# Minibinder substitutions against an Actinomycetes nucleotidyltransferase domain-containing protein

Target sequence: MTQTEIARRTGRSQPEISRLLRFRGTTPLARRLRNHRDEVIAQVAATGGSRVRVFGSVSTGGEHEGSDIDLLIRAAPGTGLLEIFRLELRLSELLGTGVDVVPDDSIRPSMRRRVLSEAALL

Starting binder sequence: DREFLERKIFRYLRYSYGLDPRVAEEVAREFQRVVEREGVDDFDRSLRRFVRDHLPEIRRRVRRRR

All structures here are computed rather than measured, so every effect on binding is a prediction.

## Helix 1 and the target surface around F85

The first candidate is K8W, in the binder's first helix. K8 lies against target F85 and E88, forms salt bridges with E88 and D100, and hydrogen-bonds to the backbone of V99. The predicted binding call for K8W is a large loss relative to the starting design. The variant cannot be placed on the target with confidence. Tryptophan probably suits the site poorly because it replaces a flexible, positively charged side chain with a bulky neutral ring beside two acidic residues.

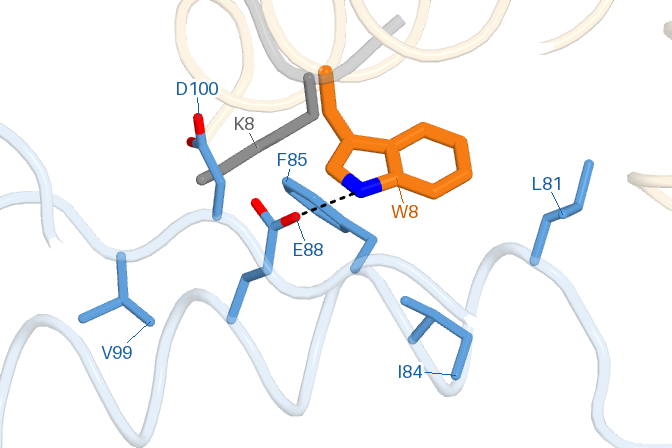
K8W near target F85, E88, V99 and D100, with the old side chain in gray, the new one in orange and target residues in blue. Throughout, dashed lines are the polar contacts of just the one model drawn; the description keeps to bonds found in a majority of the models.

The next candidate, L5F+K8R+R14K, again modifies helix 1 of the starting design. Besides the lysine at position 8, it replaces L5, which rests on target F85, and R14, which grazes target M111. The modeled verdict on this combination is probable impairment. F5 reaches target L82 as well as F85, and K14 stays marginal. R8 keeps both salt bridges but lacks the hydrogen bond to target V99. Elsewhere, binder I9 and R11 gain contacts, while binder Y15 loses those with target F55 and D70. The larger side chains may shift the helix, although no single substitution can be blamed.

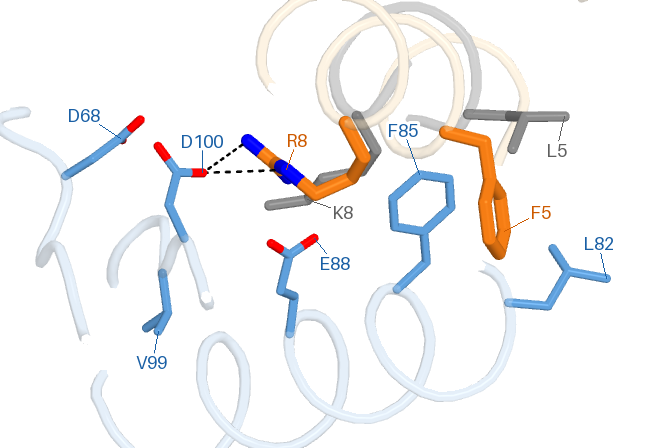
L5F and K8R, with target L82, F85, E88, V99 and D100.

## The middle of helix 1 and the following loop

F10A+D20S changes one binder residue in helix 1 and one in the following loop, neither in steady contact with the target. Once both are in the sequence, affinity is expected to be higher, and this becomes the best design so far. A10 and S20 also stay off the interface. Binder I9 now meets target F85, the salt bridge to target D68 passes from binder R7 to R11, and binder Y15 loses its hydrogen bond to target D70. These exchanges do not clearly explain the gain, which may arise indirectly from how the binder folds or sits.

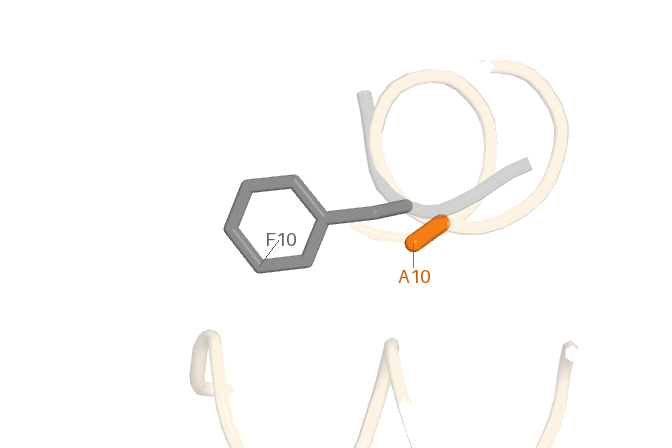
F10A, with no target residue close enough to be drawn.

Y15E replaces a helix 1 tyrosine that nestles against target F55, V102 and M111 and makes a backbone-to-backbone hydrogen bond with R108. Introducing Y15E into the binder sharply decreases its predicted affinity, and the substitution is dropped. E15 only brushes target R108. Binder S16 also loses its hydrogen bond to target S106, while binder F4 gains a contact with target E88. A short, charged side chain is probably unable to cover the nonpolar patch that the aromatic ring occupied.

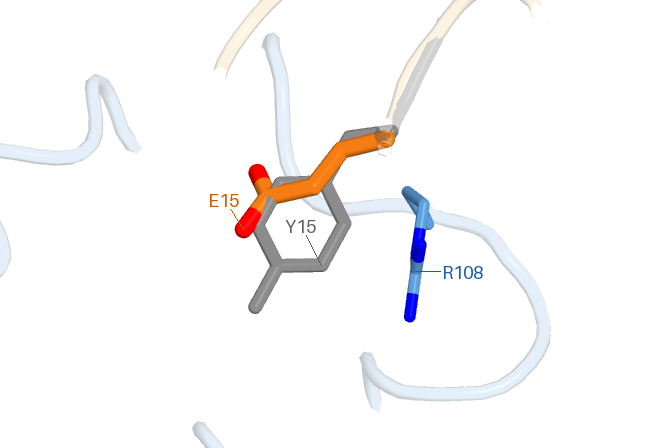
Y15E beside target R108, with the old binder superimposed on the new pose.

## Helix 1 from target L89 to S106

F4R alters a phenylalanine near the start of helix 1 that leans on target L89. Its computed effect on binding is roughly neutral, so F4 is retained. R4 still lies against L89, plausibly through the aliphatic part of its side chain. Binder K8 also reaches target L89, while giving up its packing against E88, its hydrogen bond to V99 and its salt bridge with D100. Position 4 apparently does not require an aromatic ring.

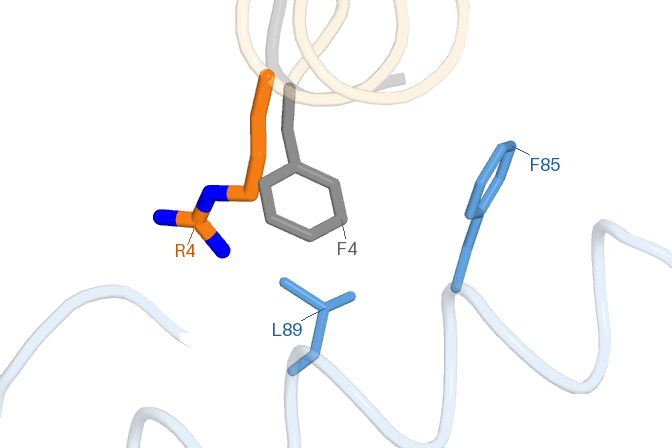
F4R, with target F85 and L89.

R11V+R14A+S16L changes three helix 1 residues. R11 lies against target D100 and forms salt bridges with it and D68, R14 grazes target M111, and S16 hydrogen-bonds to the backbone of target S106. Compared with the best design so far, the variant is predicted to bind far worse. No reliable pose emerges, so its contacts cannot be read. Leucine might crowd the target loop around S106, but the three substitutions are not separated.

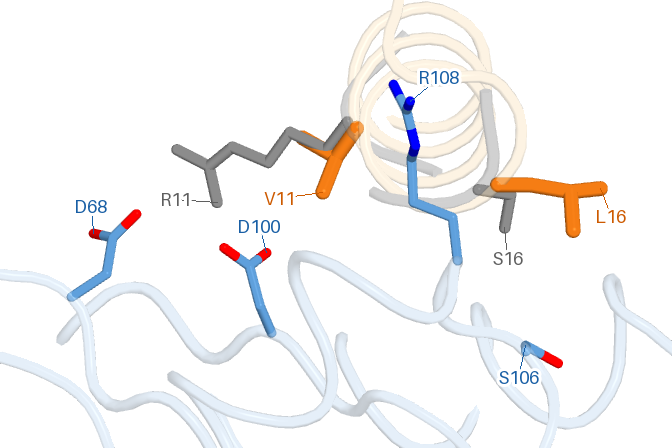
R11V and S16L, with target D68, D100, S106 and R108.

## Helices 1 and 3 at target F85

L5I exchanges the binder leucine resting on target F85 for its isomer. The predicted call is essentially no change, and the substitution is not carried forward. I5 makes the same contact, suggesting that either aliphatic shape can sit against this ring.

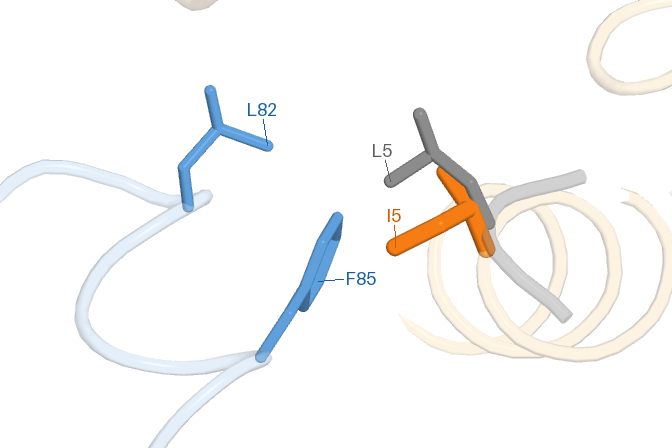
L5I, with target L82 and F85.

K8R+F43I pairs a substitution at the lysine that links target E88 and D100 with one in helix 3, where binder F43 covers target L81, L82 and F85. The modeled outcome is probable severe impairment. The complex has no dependable pose. An earlier candidate containing R8 still docked, which casts suspicion on F43I, since isoleucine may be too small to span three nonpolar residues. This remains an inference, as F43I is not tested alone.

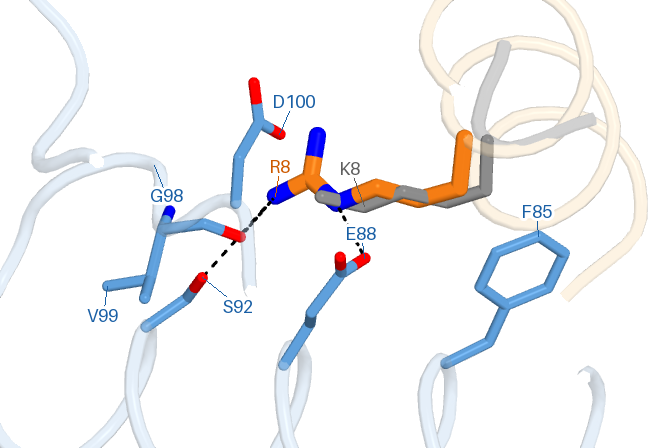
K8R, with target F85, E88, V99 and D100.

## Helix 1 along the target's loops and strands

S16A removes the hydroxyl from the binder serine that hydrogen-bonds to the backbone of target S106. With S16A in the sequence, affinity is expected to be higher, giving a new best design so far. A16 makes only glancing contact with target S106 and R108. Alanine favors helix formation and has no hydroxyl to strip of water on binding, which may outweigh the lost hydrogen bond.

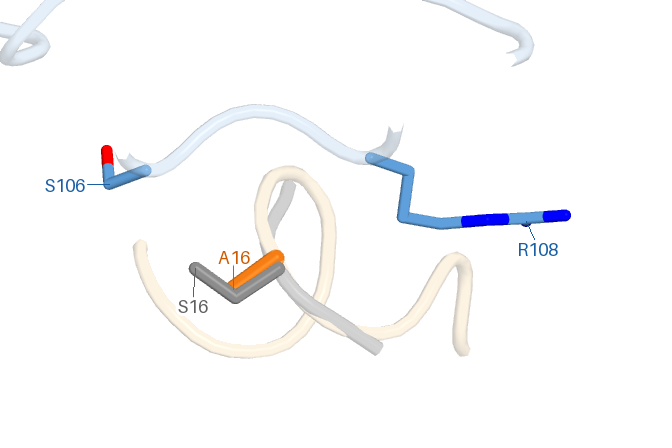
S16A, with target S106 and R108.

L5M+R11V+Y12H acts along helix 1. L5 rests on target F85 and Y12 on target L81, while R11, in this model, lies against target D100 and forms salt bridges with it and D70. Introducing the three substitutions increases predicted affinity, and all are carried into the best design so far. M5 and H12 keep the partners of their predecessors, and V11 stays against D100 without any salt bridge. The contacts do not explain the gain or assign it to one substitution. They do show that valine can be accommodated at position 11, so R11V alone is unlikely to account for the earlier loss with R11V+R14A+S16L.

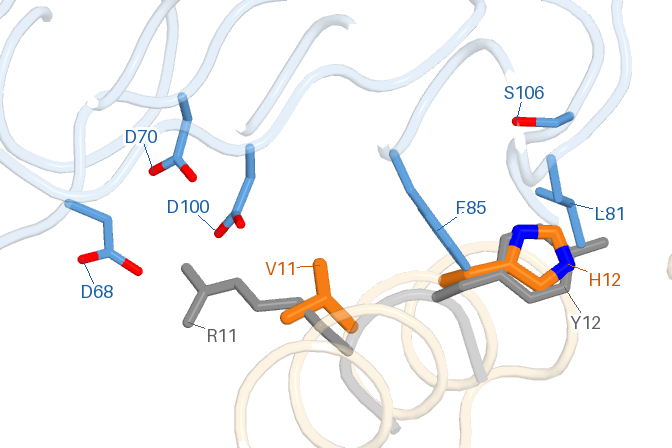
R11V and Y12H, with target D68, D70, L81 and D100.

R7S+R45A+R64A removes three binder arginines. R7, in helix 1, barely reaches target D68, and R45 and R64, in helix 3, have no lasting target contact. The computed effect on binding is about neutral, and the arginines are kept. None of the replacements engages the target steadily, and binder K8 loses its salt bridge with target E88. These three charges appear to contribute little to the interface.

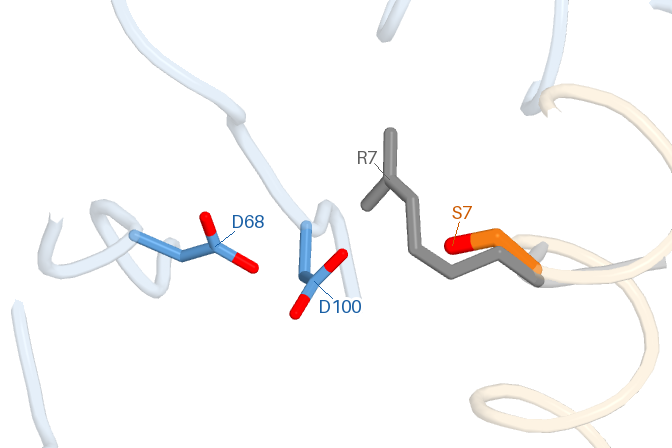
R7S, with target D68 and D100.

M5F+V11R replaces the binder methionine on target F85 and the binder valine on target D100. Set against the best design so far, this variant is predicted to bind worse. F5 adds a contact with target L82, and R11 restores salt bridges with target D70 and D100, so additional contacts do not guarantee a better design. The ring may be too bulky, or immobilizing and desolvating the arginine may cost more than its salt bridges return.

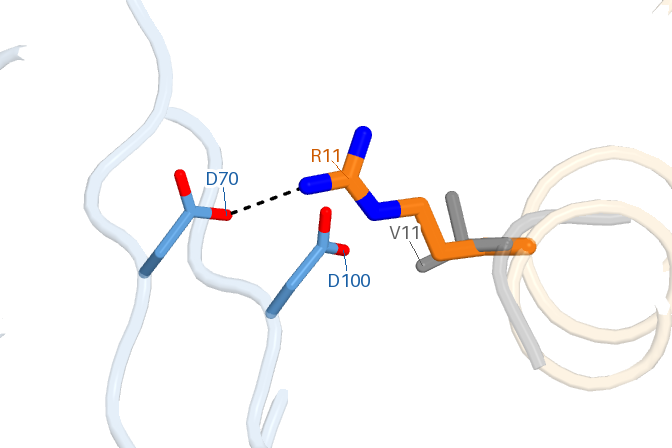
V11R, with target D70 and D100.

V11R+A16S reverts two binder positions, the valine against target D100 and the alanine that skims target S106 and R108. The predicted binding call is a loss. R11 again pairs with target D70 and D100, and S16 regains its hydrogen bond to the S106 backbone. Because alanine outperformed serine in a single substitution, A16S could account for the result, leaving the arginine's share uncertain.

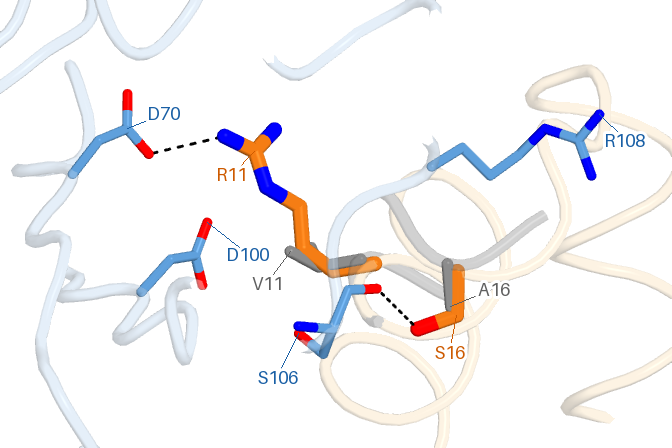
V11R and A16S, with target D70, D100, S106 and R108.

K8R+I9L+Y17E alters three helix 1 residues. K8 contacts target F85, E88, V99 and D100, I9 rests on F85, and Y17 only grazes R108. The modeled verdict is probable impairment. R8 keeps most of the lysine's contacts but not the salt bridge with target E88, while L9 and E17 mirror the residues they replace. That salt bridge also disappeared in the neutral R7S+R45A+R64A candidate, so the contacts offer no clear explanation.

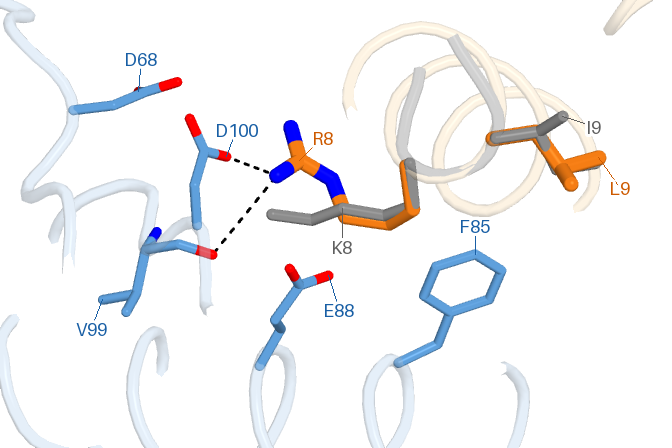
K8R and I9L, with target F85, E88, V99 and D100.

## Helix 3 and the target surface around L81

R65A changes an arginine at the far end of binder helix 3 that has no steady target contact. With R65A in place, affinity is expected to be about unchanged, and the substitution is not kept. A65 likewise makes no lasting contact, consistent with a position outside the interface.

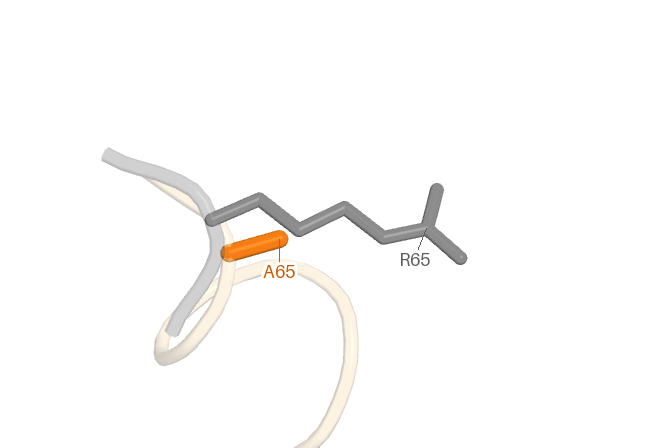
R65A, with no target residue near enough to be shown.

V11H+D44Q replaces binder V11, which lies against target D100, and binder D44 in helix 3, which sits on target G80 and L81 and hydrogen-bonds to the L81 backbone. Introducing the pair greatly decreases predicted affinity, and it is discarded. H11 adds a hydrogen bond to target D100. Q44 keeps both interactions with target L81 but loses G80. A short, negatively charged aspartate may better suit the exposed backbone at the start of the target helix, although the histidine could also be responsible.

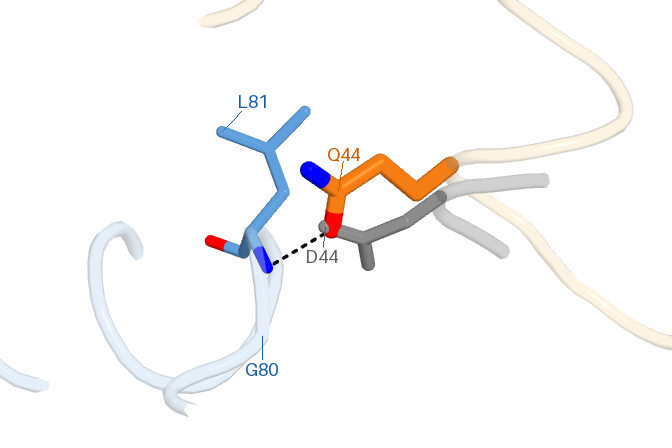
D44Q, with target G80 and L81.

## The resulting interface

The best design overall carries L5M+F10A+R11V+Y12H+S16A+D20S. It is predicted to bind far better than the starting design, and its interface is modeled with confidence.

Final binder sequence: DREFMERKIAVHLRYAYGLSPRVAEEVAREFQRVVEREGVDDFDRSLRRFVRDHLPEIRRRVRRRR

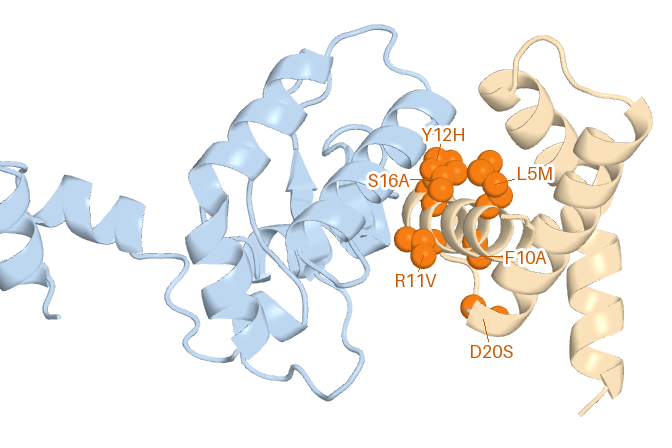
The whole final complex, with the target in pale blue, the binder in pale orange and side chains that differ from the start as orange spheres.

The predictions favor a binder that covers two nonpolar areas of the target. On the helical surface formed by target L81, L82, F85 and L89, binder F43 spans the first three, M5 and I9 meet F85, H12 meets L81, and F4 meets L89. Aliphatic side chains suit position 5, and position 4 also tolerates arginine. On the patch formed by target F55, V102 and M111, binder Y15 supplies an aromatic ring, and glutamate there is strongly disfavored.

Among the polar positions, the models favor lysine at binder position 8, between target E88 and D100, and disfavor tryptophan. Alanine is preferred to serine at position 16, beside target S106. Valine suffices at position 11 despite the acidic target residues nearby, and aspartate is best retained at position 44, against the backbone of target L81. F5, R8, L16, I43, H11 and Q44 occur in the binder only in combinations predicted to bind worse, so they are better avoided, although none is tested alone. Across these models, coverage of the nonpolar surfaces appears to matter more than added salt bridges or hydrogen bonds.